# A helical minibinder against glutamyl-tRNA amidotransferase

The surface this binder covers is a mostly helical stretch near the N-terminus of the target sequence, where nonpolar patches alternate with charged and polar side chains. The target is glutamyl-tRNA amidotransferase from Pseudomonadota, possibly just one domain of it, and the binder has 72 residues.

Target sequence: MSDEAFRMASALRRLAVAVERLSPDDLTKLNDEASEIEIRIVVRRRQKEEPPAEARIDLAEVVAKLTALPSRSEAAGFLEGAVETKKGLEQIARHLDVAVLKQDKAETLRDKIIEATVGARLRSEAIKGGD

Starting binder sequence: SLKERIVDLIRQLASLVRQRIDTMMDIARAEKAGAPEERIQRLKRRYERLGEQERAVAIEYMEAKAEEKALQ

In silico complex, binder last:
């Protein structure tokens, strides 16, 4: 993917997030063909150490650390301390190709993540080590 | 209500679009990083599943809009 295509994909992603965050009243207006949409783009200095996209880049590192832990209990403690929001848990689940359902609570998402990482490794190790 | 259902469907569509874009970008990054082929194929399957879900939600949205218009 070219740098231009990646930049455009990132912009479209941000627009999709903005739609997700609209109030129910604004979404009702969006559904009305008579409404008008105005877009205001504000440049902020991302170099002030507030990179929201970095959470996605760091996902591979978090997953690697999580997967290397020796037990599900240690994984649960690490995950609870490292990711305090349901949104962060959803990002990790998406990175692991784990289904995220609207009704999933944070506890459920943590369990799914642990089974997809530490659980899968432990099951794989048991198969390889045994006969 | 029907109005609340339509709002929820729009939000679901936006979420699925975002997730598909995220997955497309993840595939590109994984290929550039030389990730294992199995991981790349898992991401591609997720992309396909998200596309299927997006189409399903889009159909529900169109049906809800038709119902709303019929009540007017």
């Amino acid at each position: 993917m070219s740098d231009e295509a990646f930049r455009m994909a990132s912009a479209l992603r941000r627009l999709a997030v903005a739609v997700e965050r609209l109030s129910p009243d604004d979404l009702t207006k969006l559904n009305d063909e008579a409404s008008e949409i105005e877009i205001r783009i504000v440049v902020r200095r991302r170099q002030k150490e507030e990179p929201p996209a970095e959470a996605r880049i760091d996902l591979a590192e978090v997953v690697a650390k999580l997967t290397a832990l020796p037990s599900r209990s240690e994984a649960a403690g690490f995950l609870e301390g490292a990711v305090e929001t349901k949104k962060g848990l959803e990002q990790i689940a998406r990175h692991l190709d784990v289904a995220v359902l609207k009704q999933d609570k944070a506890e459920t998402l943590r369990d799914k993540i642990i089974e997809a990482t530490v659980g899968a490794r432990l099951r794989s190790e048991a198969i390889k080590g045994g006969d | 209500s029907l109005k609340e259902r339509i709002v929820d469907l729009i939000r679901q569509l936006a979420s699925l679009v975002r997730q598909r874009i995220d997955t497309m970008m993840d595939i590109a990054r994984a290929e550039k990083a030389g990730a294992p082929e199995e991981r790349i194929q898992r991401l591609k399957r997720r992309y396909e599943r998200l596309g299927e879900q997006e189409r399903a939600v889009a159909i529900e949205y169109m049906e809800a809009k038709a119902e709303e218009k019929a009540l007017q």

The binder's first helix runs from target Met1 and Phe6, past Arg13 and Glu20, to Leu27 and Asn31. Its second helix also reaches target Asn31, as well as a patch around Arg94.

Every structure here, and every gain, loss or tie, is a computational estimate rather than a measurement. Each design is made from and compared with the best so far, called the reference. Substitutions always refer to the binder.

## Along the length of the interface

The first design combines Ile21Gln, Asp22Gln, Arg29Tyr and Arg42Tyr. In the starting binder, Ile21 lies against target Ala9, Leu12 and Arg13, and Asp22 forms salt bridges with target Arg13 and Arg94. Arg29 rests on target Phe6, while Arg42 grazes target Asp97. Carrying these substitutions, the complex is predicted to be about as stable as the reference. The pose shifts, but Gln21 and Tyr29 keep their predecessors' partners. Gln22 touches target Arg13 without a salt bridge, and Tyr42 has no lasting contact. The salt bridges may be dispensable, though new contacts elsewhere could mask their loss.

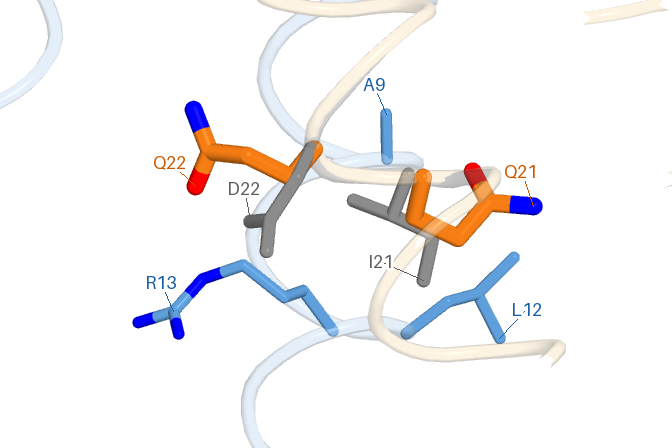
Ile21Gln and Asp22Gln beside target Ala9, Leu12 and Arg13, with the old binder laid onto the new pose, old side chains in gray, new ones in orange and target residues in blue. These views use one predicted model apiece and draw its polar contacts as dashes; the text follows the consensus of the predictions, so the two can differ.

Next come Ile10Phe, Arg29Phe, Arg46His and Glu68Tyr. Binder Ile10 sits against target Leu27 and Asn31, Arg29 against target Phe6, and Arg46 against target Arg94 and Asp97. Glu68 brushes target Asn31. Put simply, this set makes the modelled binding far weaker. No reliable pose emerges. A bulky ring at position 10 might crowd the interface, but no single substitution can be blamed.

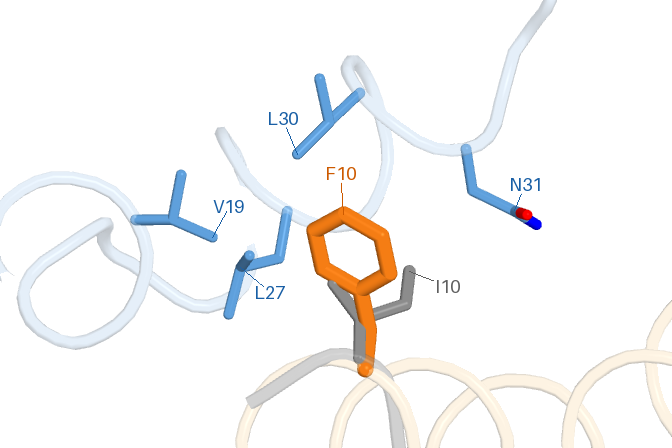
Ile10Phe laid onto the earlier design's pose, with target Val19, Leu27, Leu30 and Asn31.

## The rim of the interface

Asp8Ser changes a first-helix residue that has no persistent contact with the target. In the predictions, this design matches the reference. Ser8 also stays clear of the target, so the lost negative charge was probably contributing little.

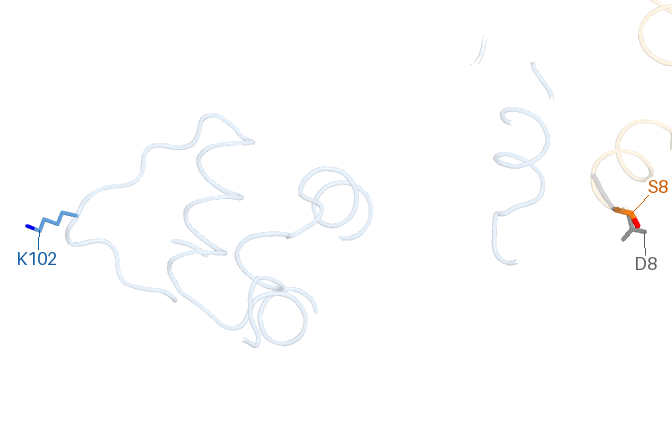
Asp8Ser, shown with target Lys102.

Asp8Gln puts a longer, neutral side chain at the same unengaged position. The resulting binder is expected to be about as tight as the reference. Gln8 finds no partner either, suggesting that this site accepts polar residues of different lengths.

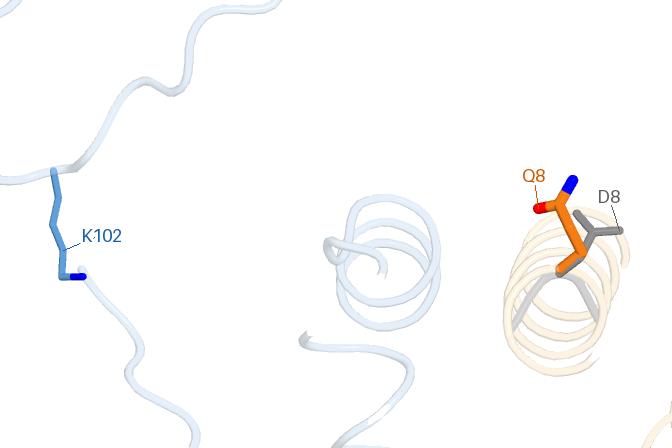
Asp8Gln, shown with target Lys102.

Arg42Lys keeps the positive charge on a second-helix residue that only skims target Asp97. With it, the computed complex appears about as stable as the reference. Lys42 makes no lasting contact, and a salt bridge appearing elsewhere, between binder Lys69 and target Glu33, brings no evident benefit.

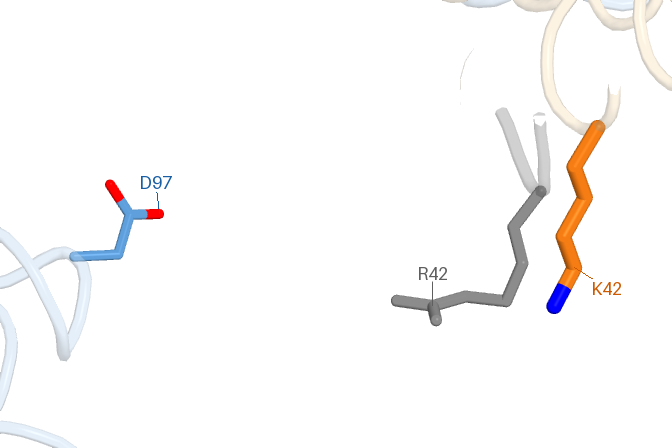
Arg42Lys, shown with target Asp97.

## Around target Arg13, Glu20 and Arg94

Arg18Asn, Gln19His, Arg49Asn and Glu68Arg arrive together. Binder Arg18 forms a salt bridge with target Glu20 and lies against target Val17 and the like-charged Arg13. Gln19 has no regular partner, while Arg49 and Glu68 lightly touch target Asp97 and Asn31, respectively. In short, the binder is predicted to hold the target less tightly. Asn18 hydrogen-bonds to target Arg13 but loses Glu20. His19 and Asn49 are unengaged, and Arg68 remains marginal. The missing salt bridge is a plausible cause, although binder Lys65 also loses a hydrogen bond to target Asn31.

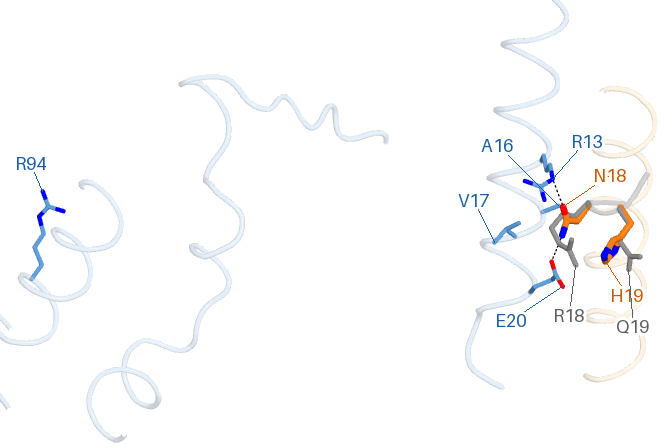
Arg18Asn and Gln19His, with target Arg13, Ala16, Val17, Glu20 and Arg94.

Asp22Leu replaces the carboxylate that pairs with target Arg13 and Arg94 with a hydrocarbon of similar size. This design falls far below the reference in the predictions, and no trustworthy pose is found. Since the earlier design with Gln22 lost the same salt bridges and held level, charge alone is an unlikely explanation. Leucine may instead be too nonpolar a neighbor for the arginines.

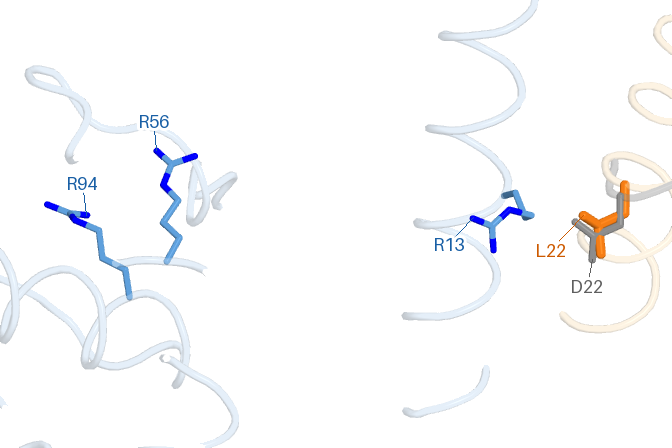
Asp22Leu, with target Arg13, Arg56 and Arg94.

One position along, Thr23Glu adds a negative charge where the threonine has no steady partner. The result is a binder computed to be about as tight as the reference. The pose moves, yet Glu23 still does not engage the target. An acid near a basic patch seems to offer little unless it actually pairs.

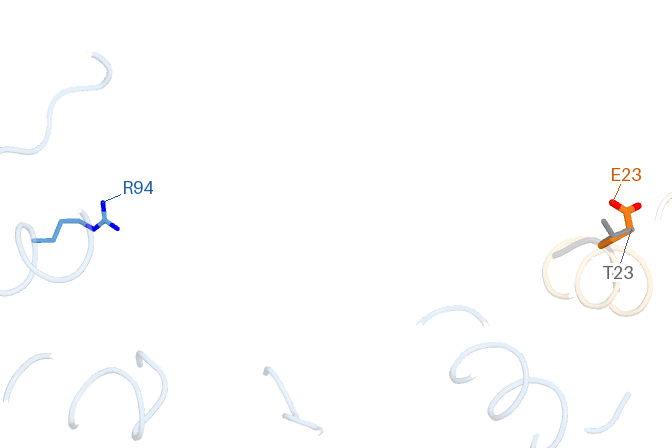
Thr23Glu, shown with target Arg94.

Arg46Gln alters the binder residue that leans on target Arg94 and Asp97. Carrying it, the modelled complex looks about as stable as the reference. Gln46 gives up both contacts, which suggests that this second-helix patch is peripheral.

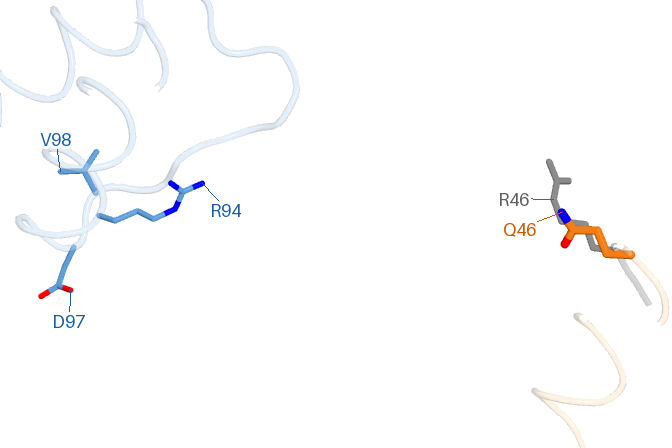
Arg46Gln, with target Arg94, Asp97 and Val98.

## Around target Leu27 and Thr28

Val7His replaces a small nonpolar residue that touches target Leu27. Put simply, the binder is predicted to stick more tightly, and this design becomes the reference. His7 keeps the Leu27 contact, reaches target Pro24, and hydrogen-bonds to target Thr28, including its backbone. Histidine probably suits this mixed surface because its ring offers both a flat face for packing and nitrogens for hydrogen bonding.

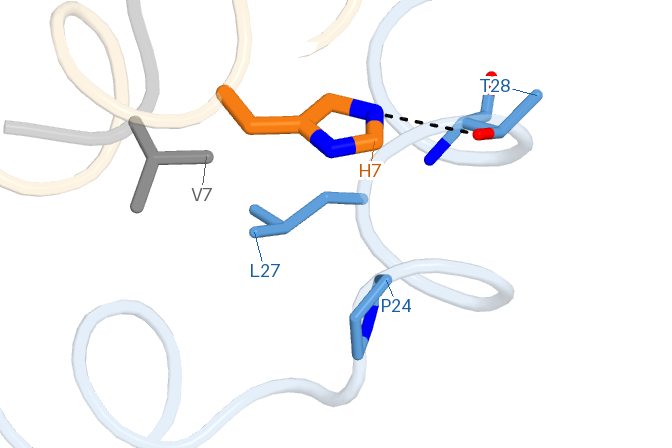
Val7His, with target Pro24, Leu27 and Thr28.

The next set is Ile6Val, His7Phe, Arg18Lys and Met25Asn. Binder Ile6 touches target Asn31, and His7 holds target Pro24, Leu27 and Thr28. Arg18 pairs with target Glu20, and Met25 covers target Phe6 and Ala9. The design is predicted to underperform the reference by a wide margin, and it has no dependable pose. Phenylalanine cannot make histidine's hydrogen bonds, and asparagine is a short, polar stand-in for methionine. Either could matter, but their effects cannot be separated from the rest.

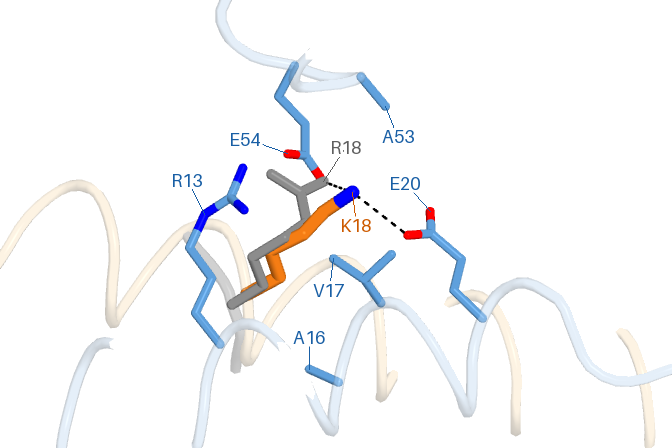
Arg18Lys, with target Arg13, Ala16, Val17, Glu20, Ala53 and Glu54.

Lys3Gln removes a charge from a binder residue that just reaches target Thr28. The resulting binder is expected to be as tight as the reference, or nearly so. Gln3 keeps the same faint contact. Elsewhere, binder His7 settles against target Thr28 while Tyr61 loses its hydrogen bond to target Asn31, with no evident net effect.

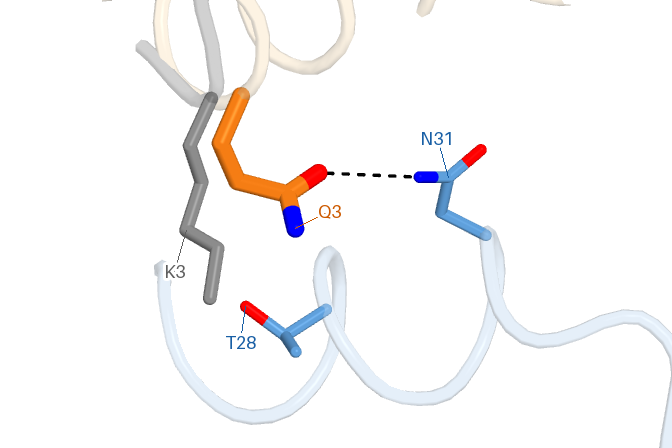
Lys3Gln, with target Thr28 and Asn31.

Arg11His shortens a side chain that, in the current reference, lies against target Leu27. With this substitution, the complex is computed to be less stable. Yet His11 retains Leu27, touches target Glu20 and hydrogen-bonds to its backbone. The contacts do not explain the decline, and they show that an added hydrogen bond need not improve a design.

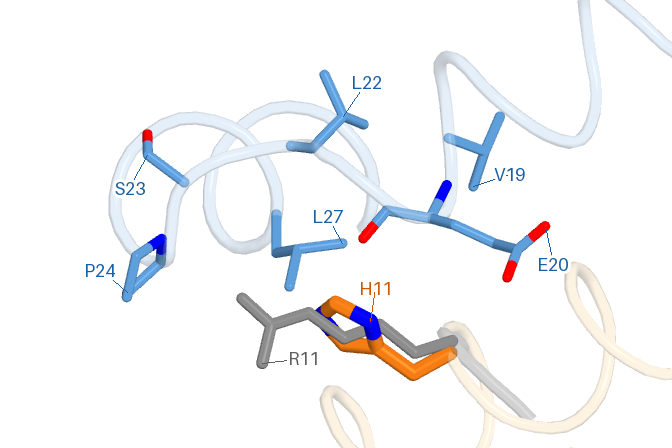
Arg11His, with target Val19, Glu20, Leu22, Ser23, Pro24 and Leu27.

## Both ends of the binder's first helix

Arg5Tyr, Ile21Ala, Asp22Glu and Ala28Leu are made together. Binder Arg5 has no lasting target contact, Ile21 meets target Ala9, Leu12 and Arg13, Asp22 pairs with target Arg13, and Ala28 touches target Met1 and Phe6. The modelled binder grips the target more tightly, so all four carry forward into the new reference.

Tyr5 remains unengaged, Ala21 keeps target Leu12 and Arg13, and Glu22 touches target Arg13 without a salt bridge. Leu28 adds target Ala5 to the Met1 and Phe6 contacts. Binder Val17 now meets target Leu12 and Ala16, Met24 meets target Ala9, and Arg18 leaves the like-charged target Arg13. A smaller residue at 21 and a larger one at 28 may let the helices fit more snugly, though no substitution earns the credit alone.

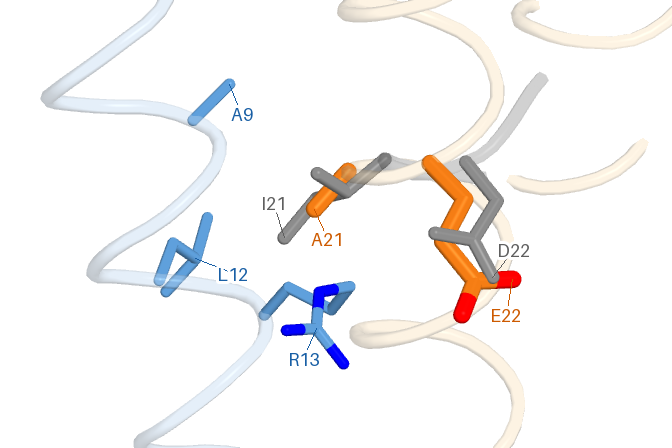
Ile21Ala and Asp22Glu, with target Ala9, Leu12 and Arg13.

Another design combines Ile6Met, His7Ile, Leu28Ser and Lys65Ala. Binder Ile6 now only brushes target Asn31, while Lys65 hydrogen-bonds to it. His7 still engages target Pro24, Leu27 and Thr28, and Leu28 covers target Met1, Ala5 and Phe6. This design trails the reference in the predictions. Met6 stays marginal, and Ala65 lets go of the target. Ile7 loses target Pro24 and the hydrogen bond to Thr28, and Ser28 loses target Ala5. The cost may be spread across these losses.

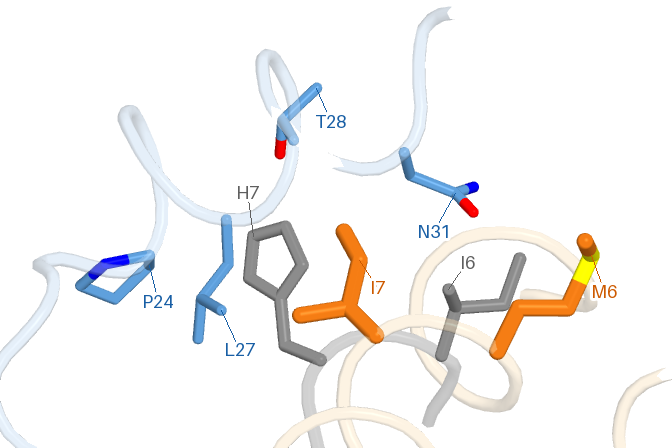
His7Ile and Ile6Met, with target Pro24, Leu27, Thr28 and Asn31.

## From target Phe6 to Ala16

Met25Ala trims a long, flexible side chain that spreads over target Phe6, Ala9 and Ser10. The result is predicted to be a much looser binder than the reference. Ala25 reaches only target Phe6, the pose shifts, and binder Val17 loses target Leu12. Methionine probably fills the space over the target's small Ala9 and Ser10 side chains, which a methyl group cannot span.

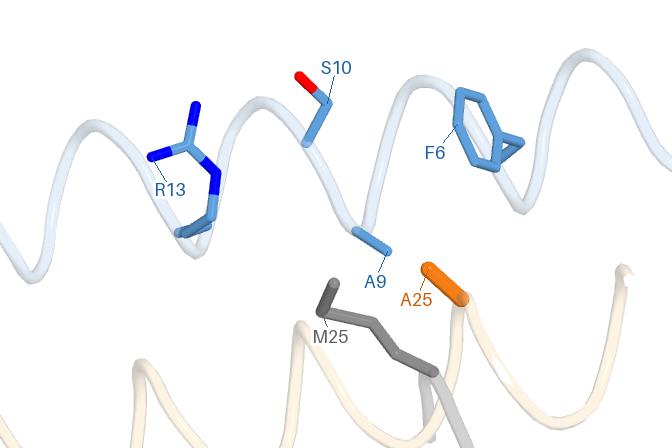
Met25Ala, with target Phe6, Ala9, Ser10 and Arg13.

Glu22Thr shortens and neutralizes the binder residue lying against target Arg13. Carrying it, the computed complex appears about as stable as the reference, although Thr22 only grazes Arg13. Taken with the aspartate, glutamine and leucine designs, this suggests that position 22 needs polarity more than charge.

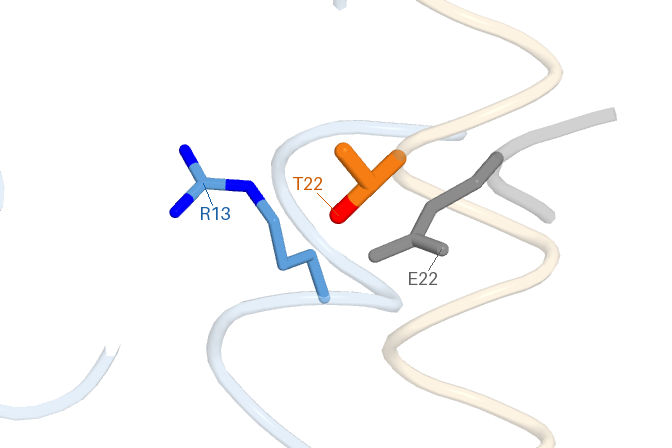
Glu22Thr, shown with target Arg13.

Arg29Leu swaps a charged side chain for a nonpolar one beside target Phe6, which the arginine already touches. Put simply, the binder is expected to stick much as before. Leu29 keeps that contact, perhaps supplying what the hydrocarbon stem of arginine did.

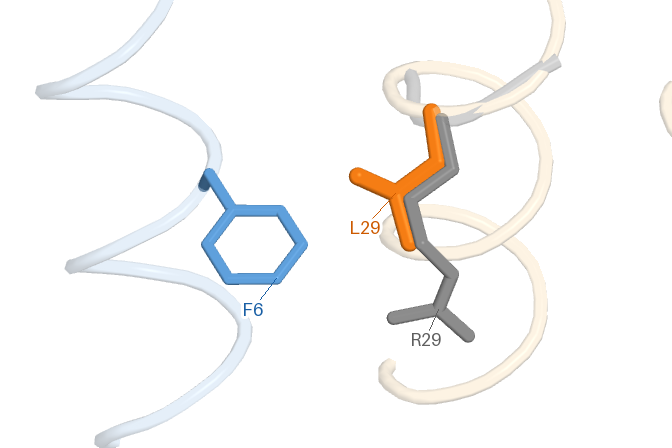
Arg29Leu beside target Phe6, with the old binder laid onto the new pose.

Val17Trp puts a large ring system where the binder's valine meets target Leu12 and Ala16. In the predictions, the design is roughly level with the reference. Trp17 loses target Leu12 and makes only glancing contact with Ala16, so its extra bulk apparently adds no useful packing.

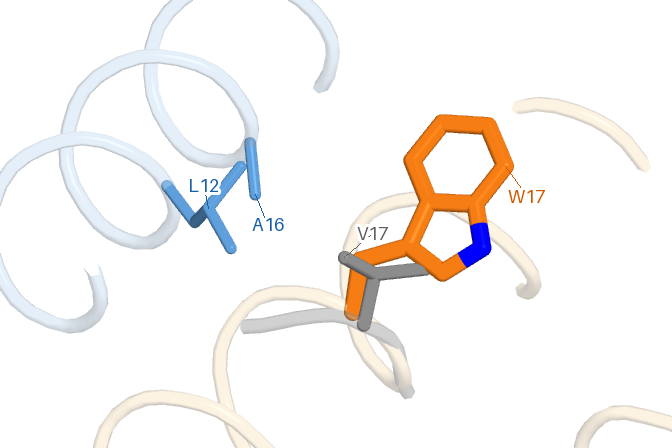
Val17Trp, with target Leu12 and Ala16.

## What this target wants from a binder

The best design overall carries Val7His together with Arg5Tyr, Ile21Ala, Asp22Glu and Ala28Leu. It is predicted to be far better than the starting binder, and its interface is modelled with confidence.

Final binder sequence: SLKEYIHDLIRQLASLVRQRAETMMDILRAEKAGAPEERIQRLKRRYERLGEQERAVAIEYMEAKAEEKALQ

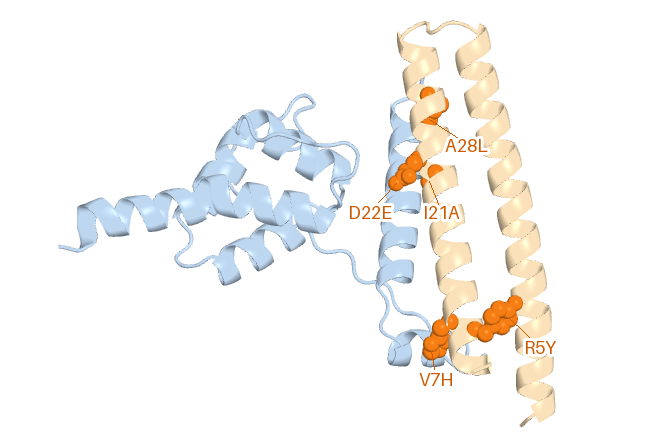
The whole final complex, with the target in pale blue, the binder in pale orange and the side chains that differ from the start as orange spheres.

The predictions favor a helix anchored at well-separated points. The clearest evidence is for binder position 7, where histidine both packs against target Pro24 and Leu27 and hydrogen-bonds to Thr28, and position 25, where the long, nonpolar methionine covers target Phe6, Ala9 and Ser10. They also favor arginine over histidine at 11, and a polar residue at 22 beside target Arg13.

Other preferences rest on combined substitutions and are less certain. These are a small residue at binder position 21, leucine at 28 against target Met1, Ala5 and Phe6, isoleucine at 10 against target Leu27, arginine at 18 paired with target Glu20, and lysine at 65 hydrogen-bonded to target Asn31. Binder positions 3, 8, 17, 23, 29, 42 and 46 tolerate the single substitutions tried, without gain.

The changes to avoid, on these predictions, are trimming binder Met25 to alanine, placing leucine at 22 or histidine at 11, and stripping away several polar anchors at once.